# Nanobody mutations against glutaredoxin-3

The target is glutaredoxin-3 from Pseudomonadota.

Target sequence: MSLKIVVYSKSACPQCESAKMLLKTRSLAYEEIKIDDEAERMAFYEKCGPSVRQMPQVFINDQRVGGLAGLQAALAQLSQ

Starting nanobody, numbered sequentially along the chain: EVQLVESGGGLVQAGGSLRLSCVASGITSSDDQLAWYRQPPGNERDWVATIGPAFTSYADSVKGRFTVSRDNAKNTLYLQMNSLEPEDTATYYCWDDDNVIWGQGTLVTVSS

All structures and binding effects here are computed predictions, not measurements.

## Y58F

Consider Y58F in the nanobody's CDR2. Does it raise, lower or preserve predicted binding relative to the reference, the best design so far?

Result: It roughly preserves it. Tyrosine and phenylalanine both just graze target Ala76, so the hydroxyl appears dispensable. The starting design remains the reference.

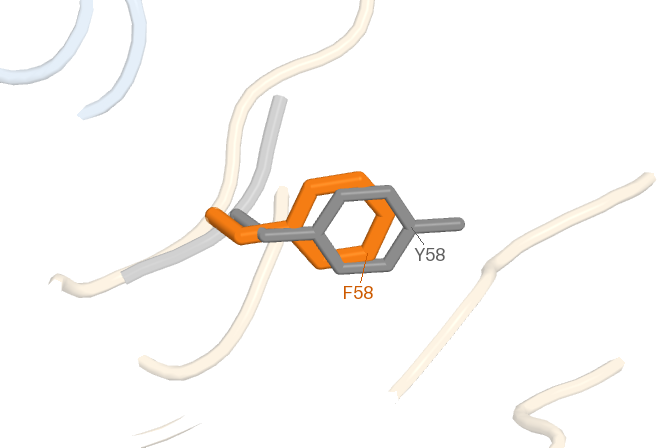
Y58F, with no target residue near enough to draw; close-ups show old side chains in gray, new ones in orange and target residues in blue. Each close-up shows one of several predicted models, with close polar atoms joined by dashes; some don't hold up in repeat predictions, and the text doesn't count them.

## D97T

Is the CDR3 candidate D97T predicted to bind more tightly or more loosely than the reference?

Result: More loosely. Asp97 hydrogen-bonds to the target backbone from Gly67 through Gly70, where a helix begins. Threonine makes no lasting contact, and the pose shifts. Helix starts expose backbone NH groups, which probably favor a carboxylate, so Asp97 stays.

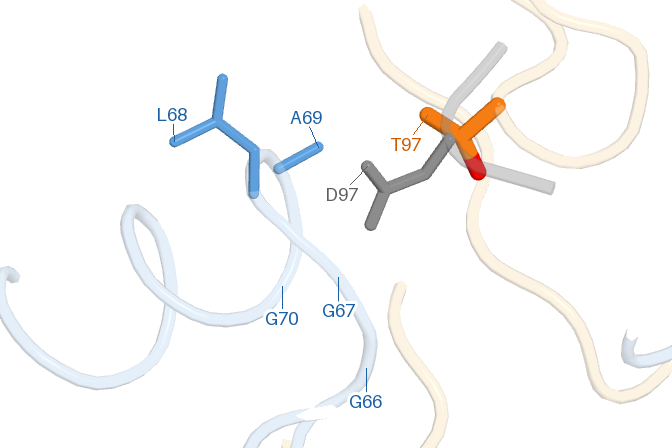
D97T beside target residues Gly66 through Gly70.

## S57G

Is there any predicted binding penalty from S57G in CDR2?

Result: None; it brings a large gain. Ser57 packs against target Ala73 and hydrogen-bonds to its backbone, whereas glycine only brushes Ala73 and Ala76. The nanobody repositions, however, with Asp31 now bonding to target Arg64 and Asp32 to target Ser51. Removing the side chain may permit a better overall fit. This candidate becomes the reference.

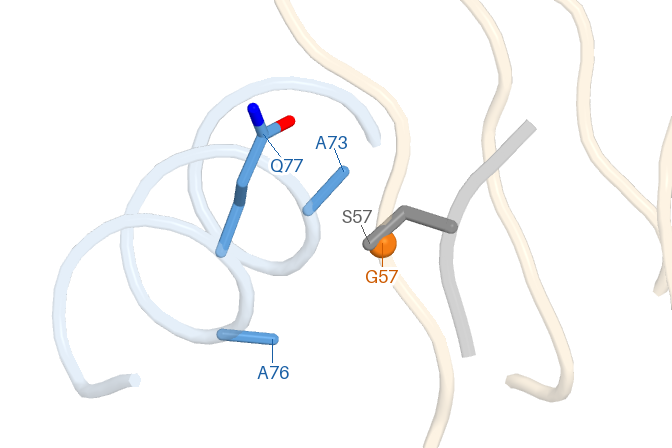
S57G beside target Ala73, Ala76 and Gln77.

## Q33D

What does Q33D in CDR1 do to predicted binding?

Result: It lowers it. Gln33 rests against Val65 and Gly66 on a target strand, which the shorter aspartate hardly reaches. Lost packing and a charge without a partner may both contribute. Gln33 is retained.

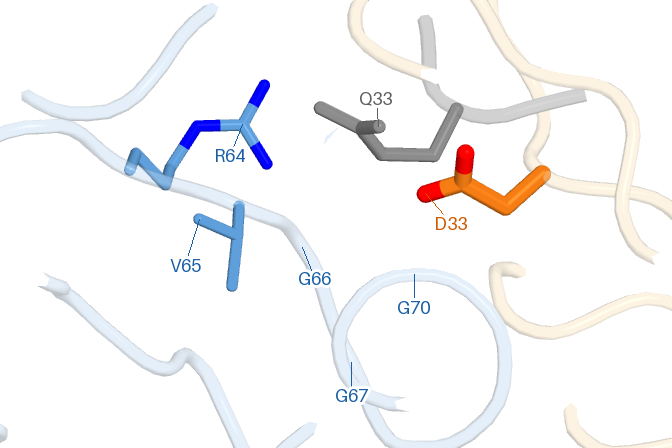
Q33D near target Arg64, Val65, Gly66, Gly67 and Gly70.

## D97V

Does D97V in CDR3 make a tighter or a looser binder in the model?

Result: Much looser. In the current reference, Asp97 hydrogen-bonds to target Gln54 and the Gly67 backbone and packs against Gly67 and Ala69. Valine's side chain cannot hydrogen-bond and scarcely meets these residues. As with threonine, a neutral, branched group seems a poor substitute for the carboxylate, so the mutation is dropped.

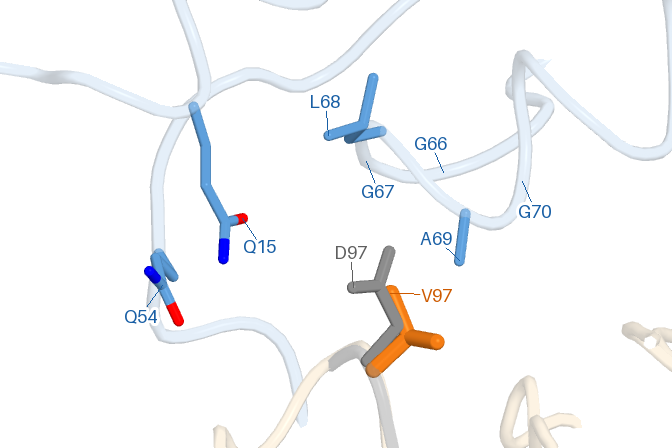
D97V with target Gln15, Gln54 and Gly66 through Gly70.

## D31N

Does D31N in CDR1 carry a predicted binding penalty?

Result: No, and no real bonus either. Both aspartate and asparagine bond to target Arg64 through their own backbone, so the charge appears to matter little despite the nearby arginine. The reference is unchanged.

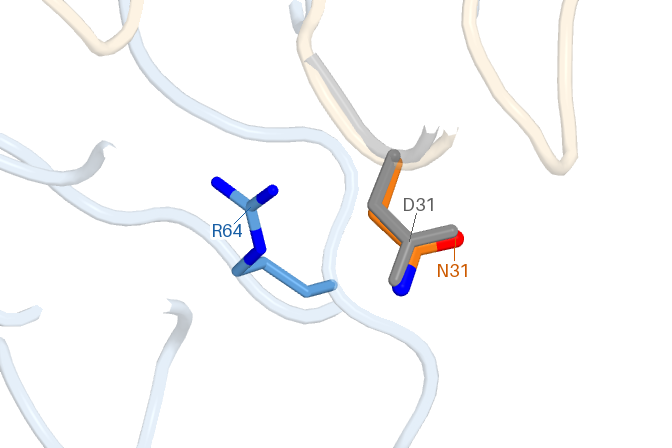
D31N beside target Arg64.

## D32Y

Consider D32Y in CDR1. Does predicted binding rise, fall or hold?

Result: It falls sharply. Asp32 hydrogen-bonds to Ser51 in a target loop, while tyrosine makes only glancing contact. The neighboring nanobody residue Gln33 also loses its packing against the target. A bulky ring seems ill-suited to this polar contact, and Asp32 stays.

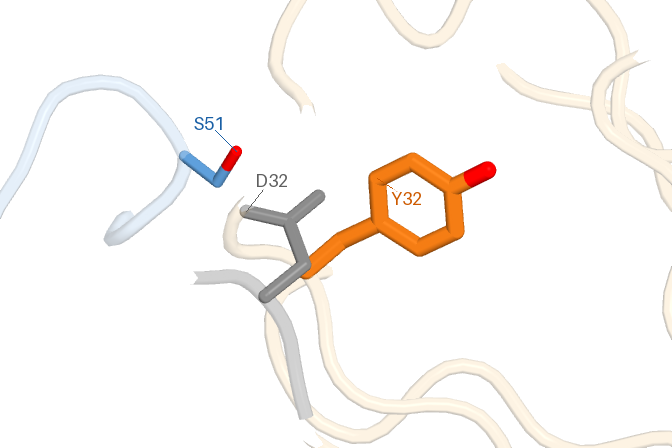
D32Y beside target Ser51.

## F55L

Relative to the reference, is the CDR2 candidate F55L expected to be tighter or looser?

Result: Looser. Phe55 spans target Val65 on the strand and Ala74, Gln77 and Leu78 on the helix. Leucine packs only against Ala73, suggesting that it is too small to cover this largely nonpolar patch. Phe55 is kept.

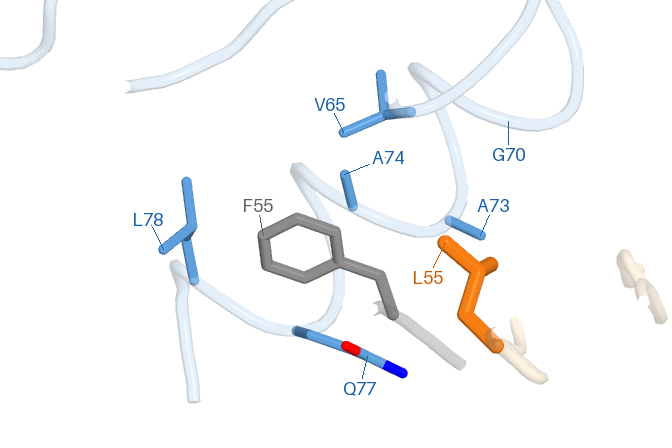
F55L among target Val65, Gly70, Ala73, Ala74, Gln77 and Leu78.

## N99L

Does N99L in CDR3 cost any predicted affinity?

Result: No, it adds some. Leucine preserves Asn99's packing and backbone-to-backbone hydrogen bond with target Ser51, and also packs against target Arg53. The nonpolar stretch of an arginine side chain can suit leucine, which plausibly explains the gain. N99L joins S57G in the reference.

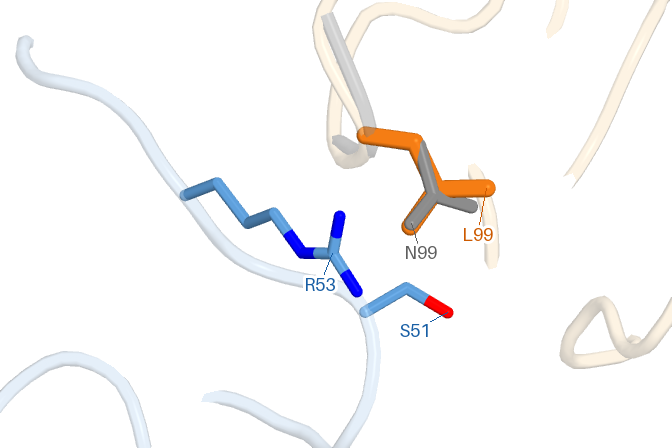
N99L beside target Ser51 and Arg53.

## V100A

Does V100A in CDR3 raise, lower or preserve computed affinity?

Result: It raises it. Val100 packs against target Arg53 and Gln54, and alanine keeps only the Gln54 contact. Meanwhile, nanobody Asp97 gains hydrogen bonds to the backbone of target Ala69 and Gly70. The smaller residue may let the loop settle against the start of the helix. V100A is carried into the reference.

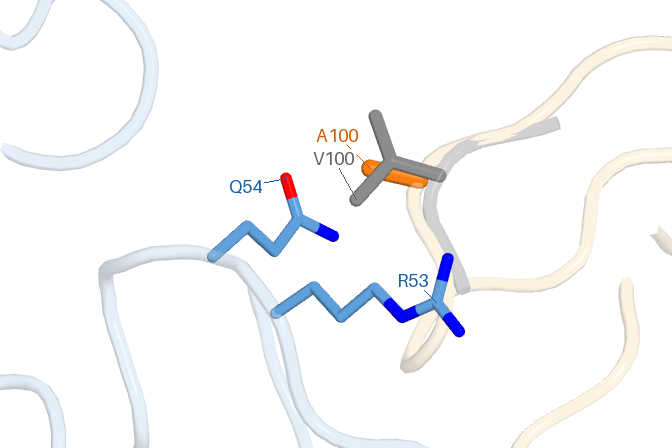
V100A beside target Arg53 and Gln54.

## D98E

Is the CDR3 candidate D98E a tighter or a looser predicted binder?

Result: Far looser. Glutamate retains Asp98's salt bridge with target Arg64, backbone bond with Arg53 and packing against Ser51, but loses contact with Val52. Its extra length may disturb a close fit, though these contacts do not fully explain so large a drop. Asp98 stays.

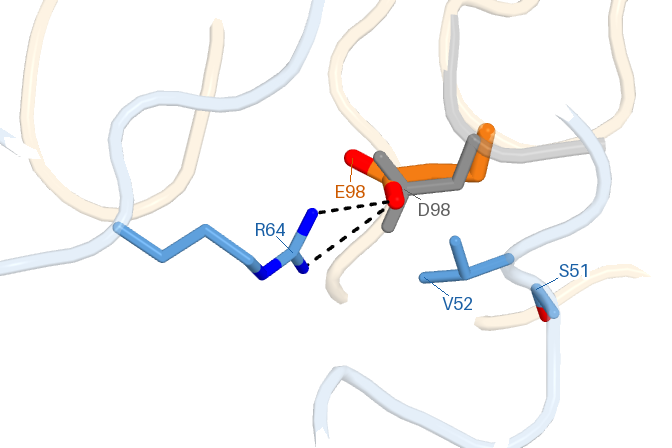
D98E with target Ser51, Val52 and Arg64.

## A100T

Is any binding penalty expected from A100T in CDR3?

Result: Yes, a large one. Threonine packs against target Gln54 as alanine does, but nanobody Asp97 loses its hydrogen bonds to that residue. Threonine and valine both branch close to the backbone, and both may hinder Asp97's placement. Ala100 is retained.

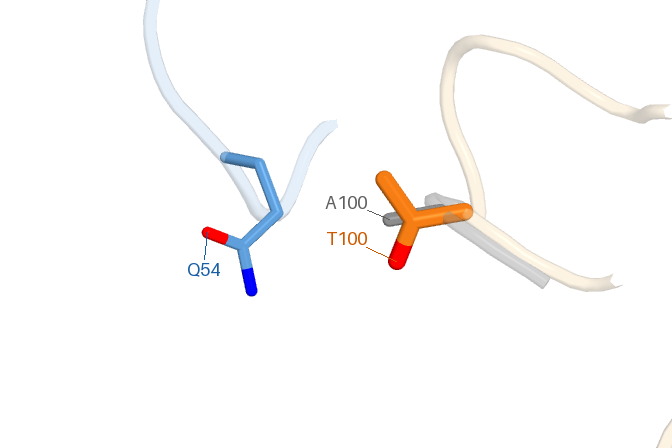
A100T beside target Gln54.

## G57N

Consider G57N in CDR2. Which way does predicted binding move, if at all?

Result: Down, by a wide margin. Where glycine hardly meets the helix, asparagine packs against target Ala73 and Ala76 and hydrogen-bonds to Gln77 and the Ala73 backbone. Yet nanobody Gln33, Ala54 and Phe55 lose packing against target Val65, Gln63 and Leu78, respectively. As with serine, local contacts seem to come at the expense of the wider fit. Gly57 stays.

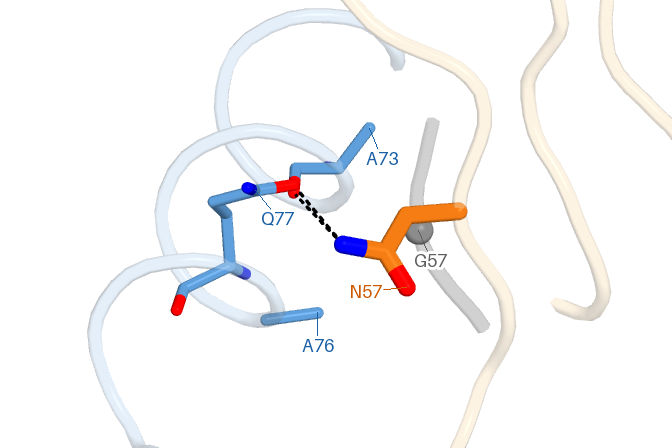
G57N beside target Ala73, Ala76 and Gln77.

## T50I

Does the model make the CDR2 candidate T50I tighter or looser than the reference?

Result: Considerably looser. Both residues pack against target Ala69 and Ala73, but only threonine hydrogen-bonds to the Ala69 backbone. Losing the hydroxyl and adding bulk probably spoil the fit against the helix, so Thr50 remains.

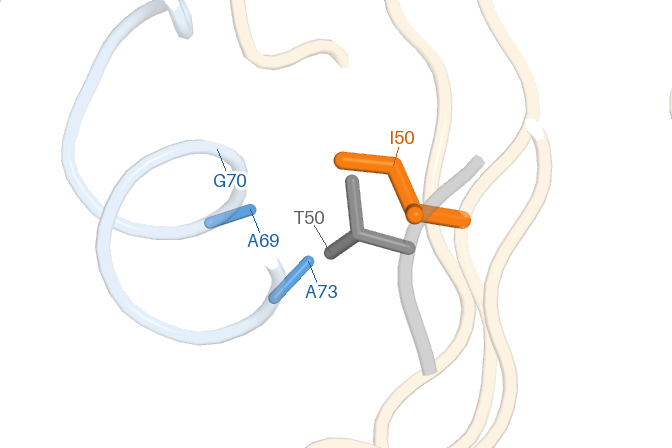
T50I beside target Ala69, Gly70 and Ala73.

## D32I

Is there a predicted penalty for D32I in CDR1?

Result: Yes, a heavy one. Isoleucine gives up Asp32's hydrogen bond to target Ser51 and finds no stable contact. Nanobody Gln33 loses its packing, as it does with D32Y. Together these candidates suggest a need for a compact hydrogen-bonding group, and Asp32 is kept.

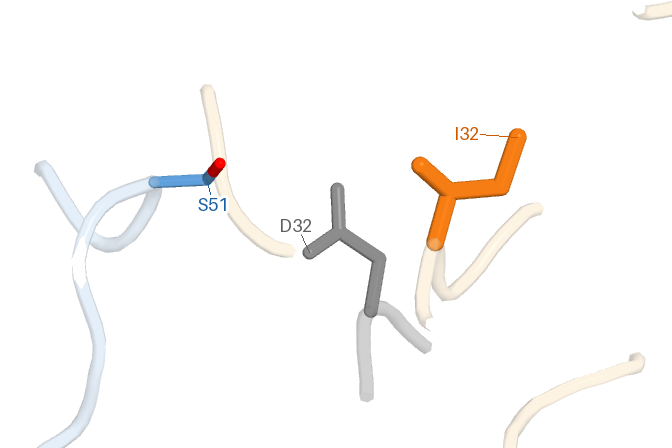
D32I beside target Ser51.

## F55I

Does F55I in CDR2 strengthen, weaken or preserve modelled binding?

Result: It weakens it. Isoleucine keeps Phe55's contacts with target Val65 and Ala74 and adds Ala73, but misses Gln77 and Leu78. As with leucine, being nonpolar appears insufficient without the ring's reach. The reference stands.

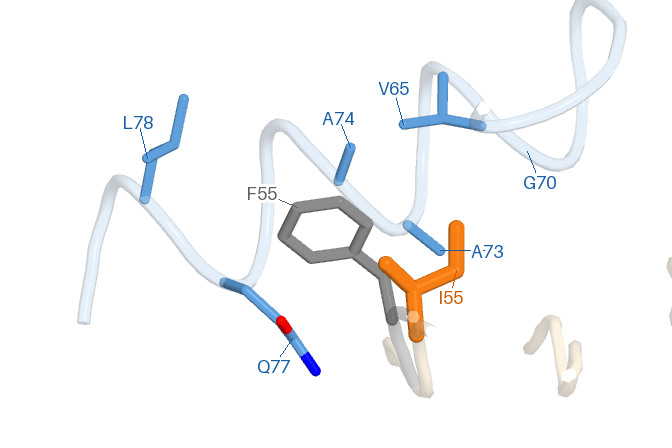
F55I among target Val65, Gly70, Ala73, Ala74, Gln77 and Leu78.

## F55R

Is the CDR2 candidate F55R predicted to bind more tightly or more loosely?

Result: More loosely. Arginine packs against target Val65, Ala73, Ala74 and Gln77 and hydrogen-bonds to Gln77, but it brings charge to a largely nonpolar patch. Like leucine and isoleucine, it loses Phe55's contact with Leu78, which may be their shared weakness. Phe55 stays.

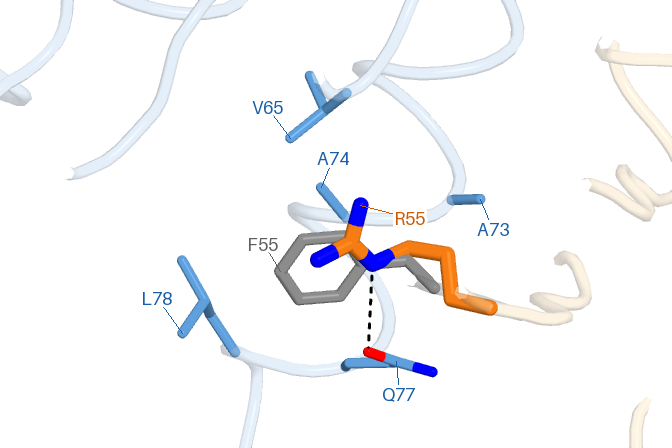
F55R among target Val65, Ala73, Ala74, Gln77 and Leu78.

## What the target wants from a binder

The best design combines S57G, N99L and V100A. Its interface is modelled with confidence, and its predicted binding is far better than that of the starting nanobody.

Final sequence: EVQLVESGGGLVQAGGSLRLSCVASGITSSDDQLAWYRQPPGNERDWVATIGPAFTGYADSVKGRFTVSRDNAKNTLYLQMNSLEPEDTATYYCWDDDLAIWGQGTLVTVSS

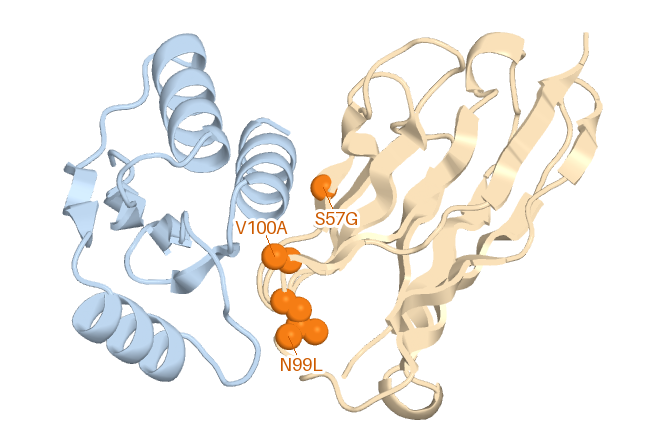
The final complex, with the target in pale blue, the nanobody in pale orange and side chains that differ from the start as orange spheres.

The predictions favor short, precisely placed polar groups on the nanobody. Asp97 engages target Gln54 and the backbone at the helix start, Asp98 pairs with target Arg64, Asp32 bonds to target Ser51, and Thr50 bonds to the backbone of target Ala69.

For packing, they favor an aromatic ring at nanobody position 55 that spans target Val65 to Leu78, glutamine at 33 against the strand, and leucine at 99 against target Arg53. Positions 57 and 100 do best when small, with glycine and alanine, while 31 and 58 tolerate the conservative mutations tried.

The predictions argue against adding bulk at 57 or 100, lengthening Asp98, shortening Gln33, replacing the Phe55 ring, or trading the polar anchors for nonpolar groups. An added local contact appears worthwhile only when the rest of the interface keeps its fit.